# Minibinder recognition of a ferric uptake regulation protein

The target is the ferric uptake regulation protein from Tepidiphilus.

Target sequence: MNDPDFSRCIRDAGGRVTAARLAVLRCLAAAEEPLTPDEVLEHLTQTPGHVPDRVTIYRAIDWLSAHGLVRRLATVGRAARYEPVEDREAHAHFQCRRCGQTRCLPAPSPPLPTLPPGYVAERVELVIHGLCAACRAGENA

Starting binder sequence: MERLFTLSQLFDGYLIAKLSDDEEAKARFMALLRENFGDFDEELFERLLDEDDDDDFSKAFKAAERAFERRA

Folding the sequences together gives this model.
């Protein structure tokens, strides 16, 4: 996805195209894994150019999440992570209980349960909790 | 009377807690906002947050800060 696509997504959601909203979308779209708000800010402050201030970036993340352009991933005892909402198949995320790193796994195709009549699914998450390879190796060392 | 925290510090703290899905921290920051800035509540927070233009947000936030200074 490129910059004209990001601007169109923001306008289609009913919002003003701001530098902060674009910067956050670019940052999350370029990331290979979901990021916390602090990681987004860190990445943007390392990028050349004019960077909106801290509160403006956080407001942009909140706006994008509230309008369905980014997805907040559930996190137990750790900062929430964000990723762009694309027309993608459902993904599994692995969360390490030791270091907290979240990793996107290849999109699994498990059968989803059939909902009872009259129920509407708005969101489905698959999160696997465990130890990453590095943390497992450290426990055995 | 002296305030222990600025409006900016508490606003940022609540926003970070919101983004982190940390309901305990959200409750603590809202309590501090109400203690230090009287009429501040979740409705005012959401109105400031929902400003679509970042310059308009900055102006509205400064206006809120001045209004609370007058009441102190």
């Amino acid at each position: 996805m490129n910059d004209p696509d990001f601007s169109r997504c923001i306008r289609d959601a009913g919002g003003r195209v701001t530098a902060a909203r674009l910067a956050v979308l670019r940052c999350l779209a370029a990331a290979e894994e979901p990021l916390t708000p602090d990681e987004v800010l860190e990445h943007l402050t390392q990028t050349p150019g004019h960077v909106p201030d801290r509160v403006t970036i956080y407001r942009a993340i909140d706006w994008l999440s509230a309008h369905g352009l980014v997805r907040r991933l559930a996190t137990v005892g750790r900062a929430a992570r964000y990723e762009p909402v694309e027309d993608r198949e459902a993904h599994a995320h692995f969360q390490c209980r030791r270091c907290g790193q979240t990793r996107c796994l290849p999109a699994p195709s498990p059968p989803l349960p059939t909902l009872p009549p009259g129920y509407v699914a708005e969101r489905v998450e698959l999160v696997i909790h465990g130890l990453c390879a590095a943390c497992r190796a450290g426990e055995n060392a | 009377m002296e305030r222990l925290f600025t409006l900016s510090q508490l606003f940022d703290g609540y926003l970070i807690a919101k983004l982190s899905d940390d309901e305990e921290a959200k409750a603590r920051f809202m309590a501090l906002l109400r203690e230090n800035f009287g009429d501040f509540d979740e409705e005012l927070f959401e109105r400031l947050l929902d400003e679509d233009d970042d310059d308009d947000f900055s102006k509205a936030f400064k206006a809120a800060e001045r209004a609370f200074e007058r009441r102190a």

All structures and changes in binding described here are computational predictions, untested by measurement.

## 1. F57→L

The mutation F57→L, in the binder's fourth helix, is predicted to impair binding severely. F57 rests against target V55 and R59, whereas the leucine variant cannot be placed reliably on the target. Leucine is also hydrophobic, so the ring's size and flat shape probably matter. The starting design remains the template, the best design so far and the basis for the next variant.

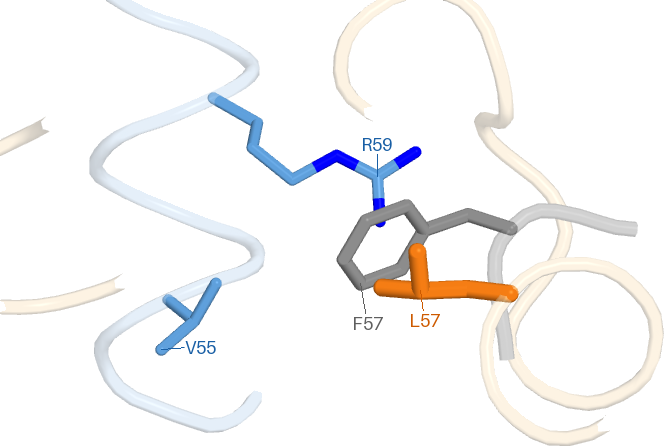
F57→L beside target V55 and R59, with the old side chain gray, the new one orange and target residues blue. Here and below, any dashes link polar atoms that lie close in one sampled model; the description keeps to bonds found in a majority of the models.

## 2. F57→D

With F57→D, predicted affinity falls steeply. No dependable arrangement of the complex emerges. Aspartate could in principle pair with target R59, but it offers V55 little nonpolar surface, and charge appears to be no substitute for the ring.

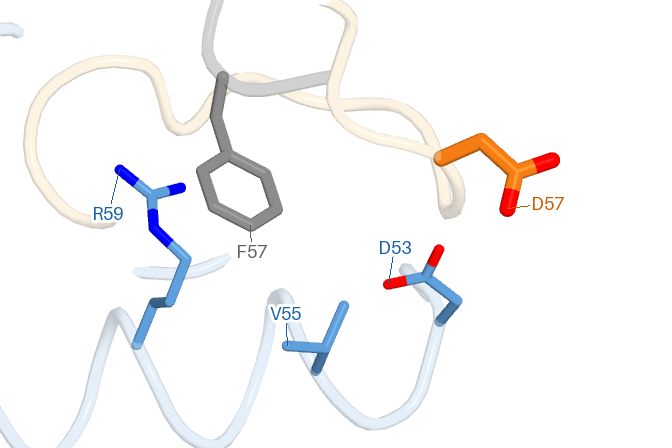
F57→D laid onto the template's pose, near target D53, V55 and R59.

## 3. E51→A

The predicted effect of E51→A, in the loop after binder helix 3, is negative. Alanine keeps the backbone hydrogen bond to target R59, but nearby binder L49 stops packing against that arginine. The longer side chain may help indirectly, by supporting the local conformation.

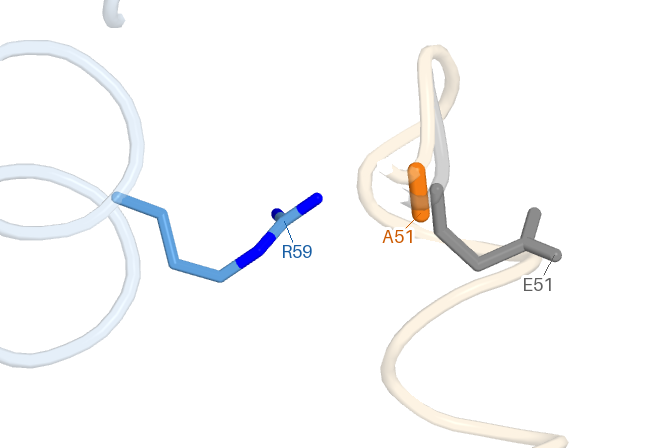
E51→A next to target R59.

## 4. L15→I, L49→A and D52→A

Together, L15→I, L49→A and D52→A are predicted to diminish binding greatly. In the template, L15 of helix 1 lies against target Y58 and R59, L49 of helix 3 also engages R59, and the loop residue D52 holds R16 and R21. The variant's position on the target is uncertain. Reshaping one side chain and truncating two disturbs several contacts at once, so no single mutation can be blamed.

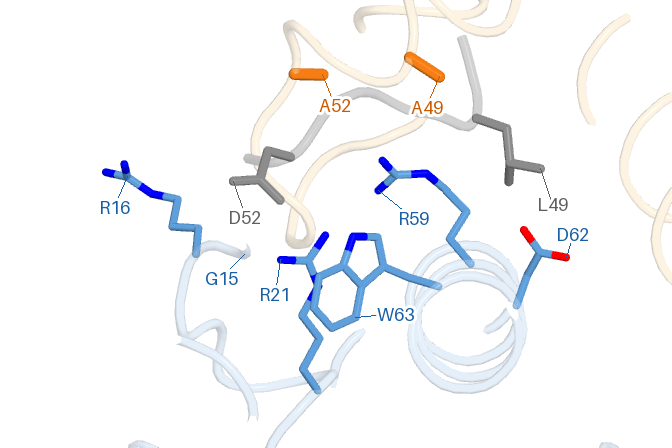
D52→A and L49→A laid onto the template's pose, with target residues including R16, R21 and R59.

## 5. K18→L, L19→F and S20→Q

Predicted affinity drops sharply when K18→L, L19→F and S20→Q are combined at the end of binder helix 1. K18 originally forms a salt bridge with target D62, L19 nestles among P37, Y58, I61, D62 and Y82, and S20 only grazes R78 through A80. The variant yields no trustworthy complex. Lost charge pairing or crowding around position 19 could be responsible, but their effects cannot be separated.

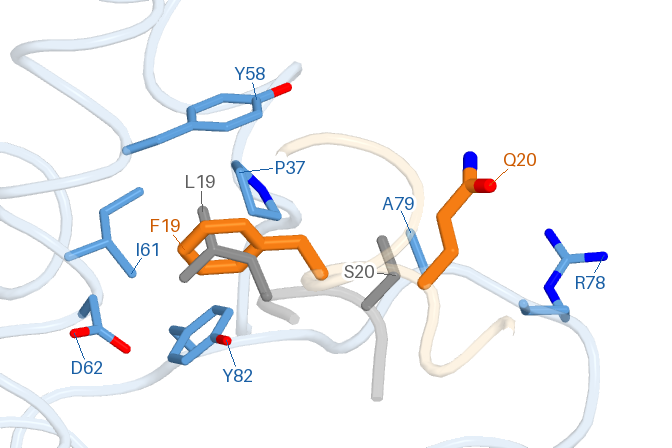
L19→F and S20→Q among target P37, Y58, I61, D62, R78, A79 and Y82.

## 6. D52→L

On its own, D52→L has a strongly negative predicted effect. The binder's aspartate lies against target R16, hydrogen-bonds to its backbone and forms a salt bridge with R21. Leucine has a similar branched shape but no polar side-chain atoms, which probably explains why the modelled binder finds no well-defined position. The template is unchanged.

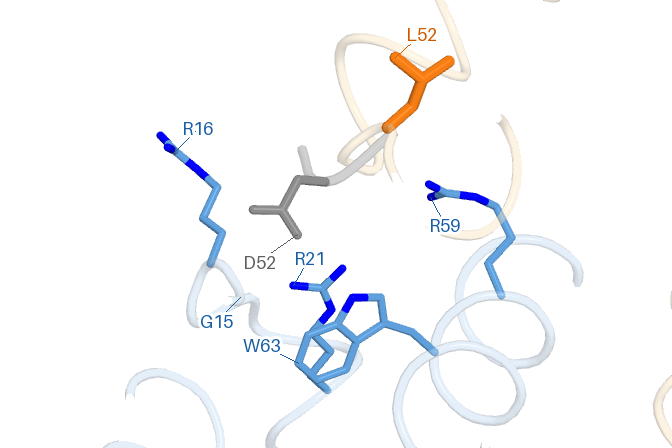
D52→L laid onto the template's pose, with target residues including G15, R16 and R21.

## 7. D12→E

Lengthening a side chain in binder helix 1 with D12→E is predicted to improve binding. Aspartate only brushes target V55, while glutamate lies against R54, V55 and Y58 and forms a salt bridge with R54. One extra methylene seems to bring the same charge within reach of a partner while adding contact surface. This variant becomes the template.

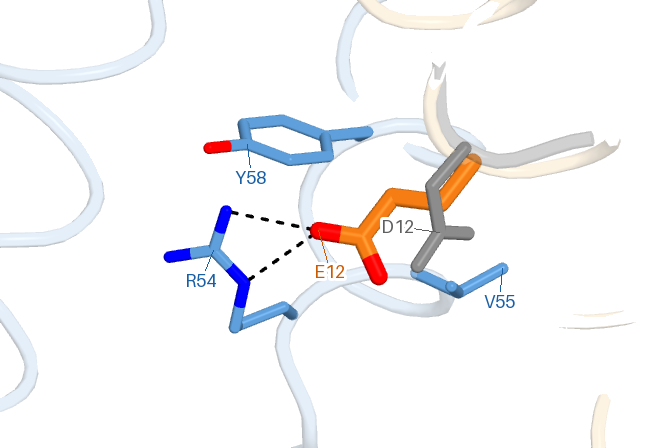
D12→E beside target R54, V55 and Y58.

## 8. L49→F

L49→F is predicted to weaken binding markedly. Leucine contacts target R59 through both packing and a backbone hydrogen bond, but phenylalanine makes no persistent contact with the target. Binder D52 also loses its hold on R16, although D54 gains a hydrogen bond to target T18. A ring here may shift the neighboring loop.

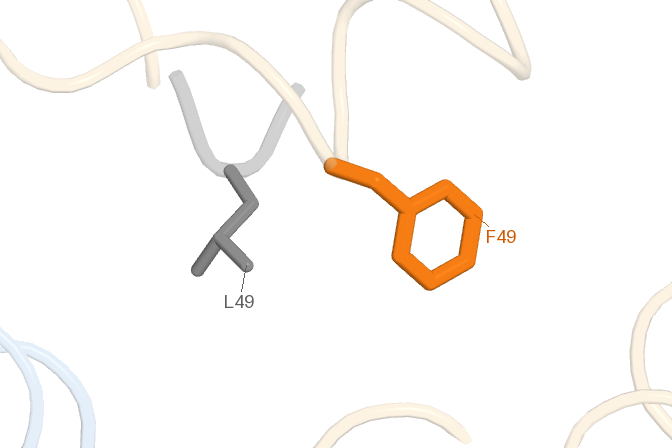
L49→F, with the template laid onto the variant's pose and no target residue close enough to be drawn.

## 9. D54→S

For D54→S, in binder helix 4, predicted affinity falls a long way. Aspartate sits against target T56 and forms a salt bridge with R59; the smaller, neutral serine maintains neither. Binder E12, L49 and F57 also lose contacts with Y58, R59 and V55, respectively. The carboxylate may hold R59 in place and thereby steady the wider interface.

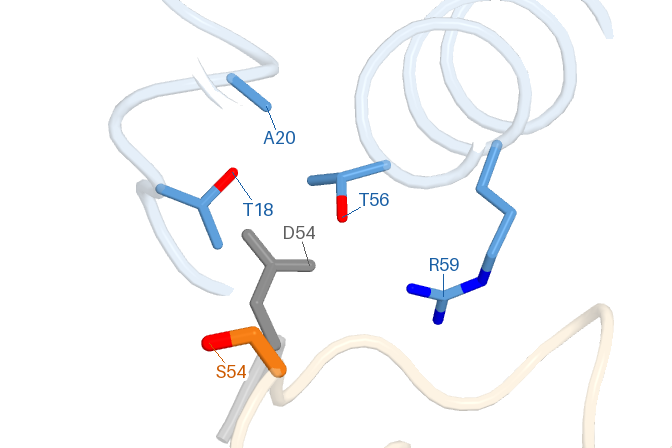
D54→S with target T18, A20, T56 and R59.

## 10. L49→Y

The predicted effect of L49→Y is strongly negative. Tyrosine preserves both of leucine's interactions with target R59 and adds packing and a hydrogen bond to D62. Elsewhere, binder L15 and D54 gain contacts with V55 and T18, while E12 and D52 lose packing against V55 and R16. The contacts alone do not explain so large a decline, though both aromatic replacements loosen the fit of D52 against R16, suggesting a shared disturbance.

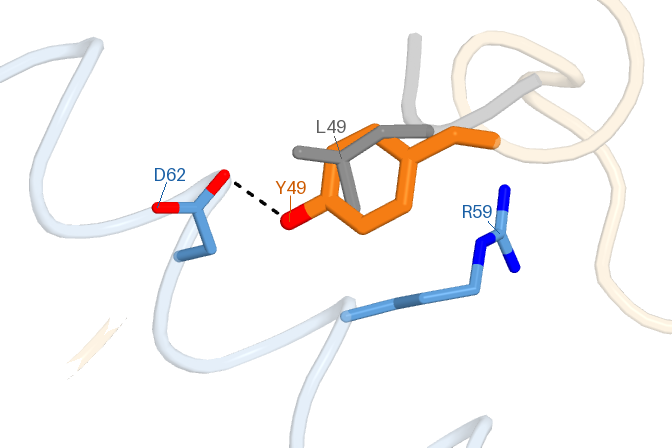
L49→Y beside target R59 and D62.

## 11. I16→L

I16→L, in binder helix 1, is predicted to boost binding. Isoleucine touches only target Y58, whereas leucine also reaches P37 and D38, and binder D52 gains a backbone hydrogen bond to R21. Leucine branches farther from the backbone, which may suit both the helix and this patch of the target. The mutation joins E12 in the template.

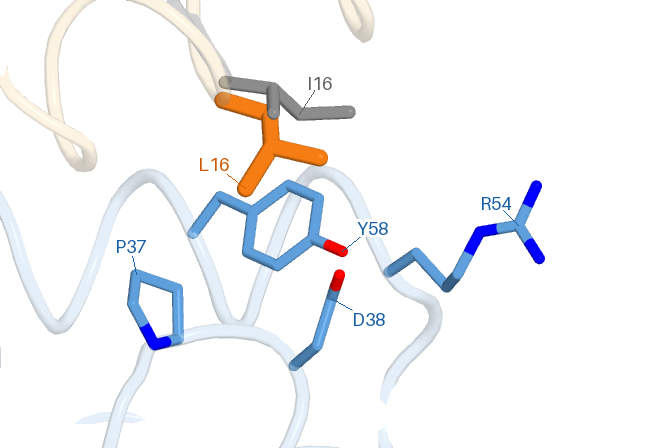
I16→L near target P37, D38, R54 and Y58.

## 12. E12→K

Reversing a charge with E12→K is predicted to impair binding greatly. Glutamate's salt bridge and packing give way to a positive charge close to target R54, so repulsion is a likely cause. Binder L48 gains a backbone hydrogen bond to R59, but L49 no longer packs against that residue, and D52 loses its backbone bond to R21. The template keeps E12.

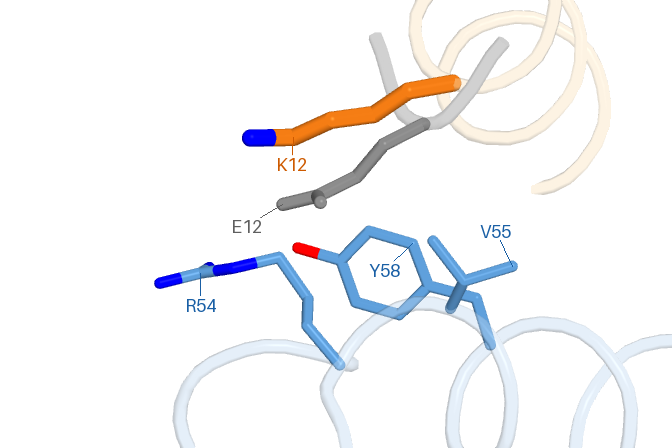
E12→K facing target R54, V55 and Y58.

## 13. S8→Q, S20→N and D50→A

Predicted affinity rises with the combination of S8→Q and S20→N in helix 1 and D50→A in helix 3. Positions 8 and 50 previously had no lasting target contact; now Q8 skims target D53 and V55, and A50 skims R59. Like the template's serine, N20 lies against A79, but a hydrogen bond from its side chain to the A80 backbone replaces one between the two backbones. Binder L15 gains contact with D62, while E12 loses Y58. No mutation can be credited alone, and all three enter the template.

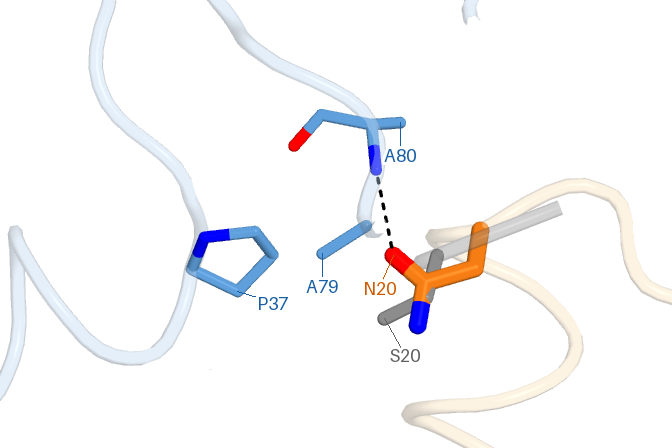
S20→N beside target P37, A79 and A80.

## 14. E51→R

E51→R leaves predicted binding essentially unchanged. The backbone hydrogen bond to target R59 persists despite the reversed charge. Since alanine fared worse here, side-chain length may matter more than charge. The template retains E51.

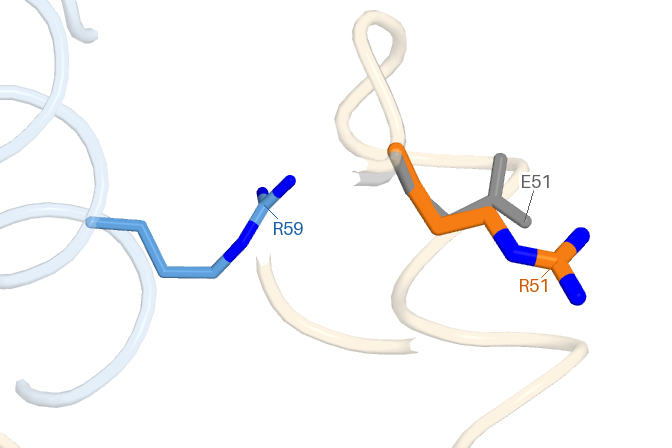
E51→R next to target R59.

## 15. F45→M

The mutation F45→M, in binder helix 3, is predicted to diminish binding. Neither side chain makes sustained contact with the target, yet binder L49 loses both its interactions with R59, while K18 gains packing against D62. The phenylalanine may support the helix that presents L49.

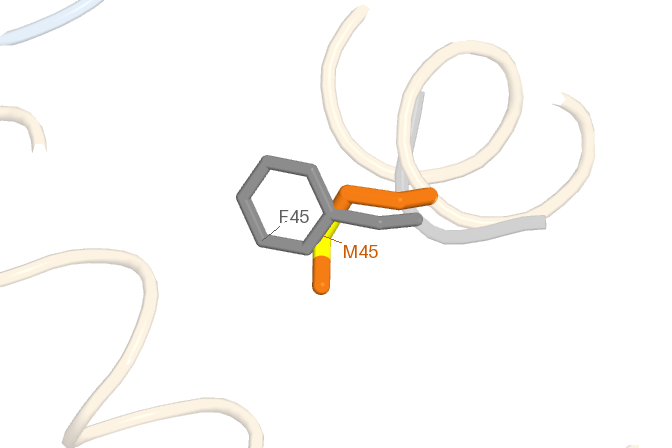
F45→M, with no target residue close enough to be drawn.

## 16. M30→A, D39→V and S58→E

For M30→A in helix 2, D39→V in a loop and S58→E in helix 4, the joint predicted effect is negative. None of these binder positions consistently touches the target, before or after. L49 again lets go of target R59, while binder L48 gains a backbone hydrogen bond to it and D52 meets G15. An indirect change in the binder's shape is plausible, but its source is unresolved.

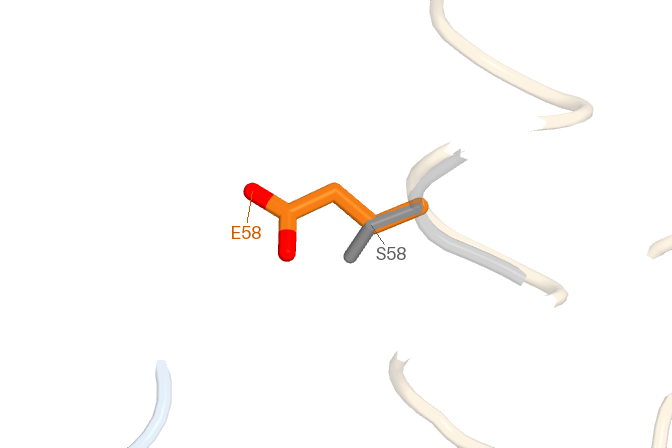
S58→E, with no target residue near enough to be shown.

## 17. N20→W, D52→W and F57→W

Introducing N20→W, D52→W and F57→W together is predicted to impair binding severely. The template's residues engage target A79 and A80, R16 and R21, and V55 and R59, respectively, but the variant has no reliable placement. Three bulky rings may crowd the interface, and the charge at position 52 is removed; the individual costs are unknown.

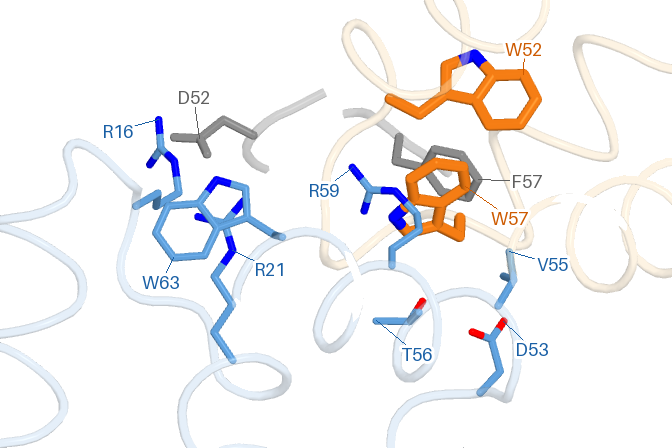
D52→W and F57→W laid onto the template's pose, with target residues including R16, R21, V55 and R59.

## What the target favors

The best design is variant 13, which carries S8→Q, D12→E, I16→L, S20→N and D50→A. Its interface is modelled with confidence, and its predicted binding is far better than that of the starting design.

Final binder sequence: MERLFTLQQLFEGYLLAKLNDDEEAKARFMALLRENFGDFDEELFERLLAEDDDDDFSKAFKAAERAFERRA

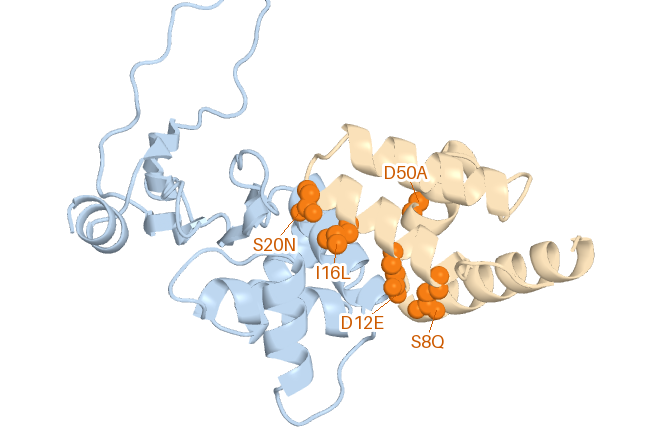
The final complex, with the target pale blue, the binder pale orange and side chains that differ from the start as orange spheres.

Along binder helix 1, the predictions favor a nonpolar face. F11 meets target V55, and L15, L16 and L19 gather around Y58, with leucine preferred to isoleucine at 16. Polar residues flank this face: K18 pairs with target D62, and N20 bonds to the A80 backbone, though neither was varied alone. Position 12 favors glutamate beside R54 and V55, although its salt bridge is not evident in the final model.

The target's arginines appear to call for acidic partners, with binder D52 pairing with R21, D53 with R16 and D54 with R59. Around R59, the predictions also favor leucine at 49 and phenylalanine at 57, apparently with indirect support from F45 and a long side chain at 51.

They disfavor a positive charge at 12, neutral replacements at 52 or 54, aromatic rings at 49 and smaller side chains at 57. Added contacts or bulk do not by themselves raise predicted affinity, and even mutations away from the interface can lower it.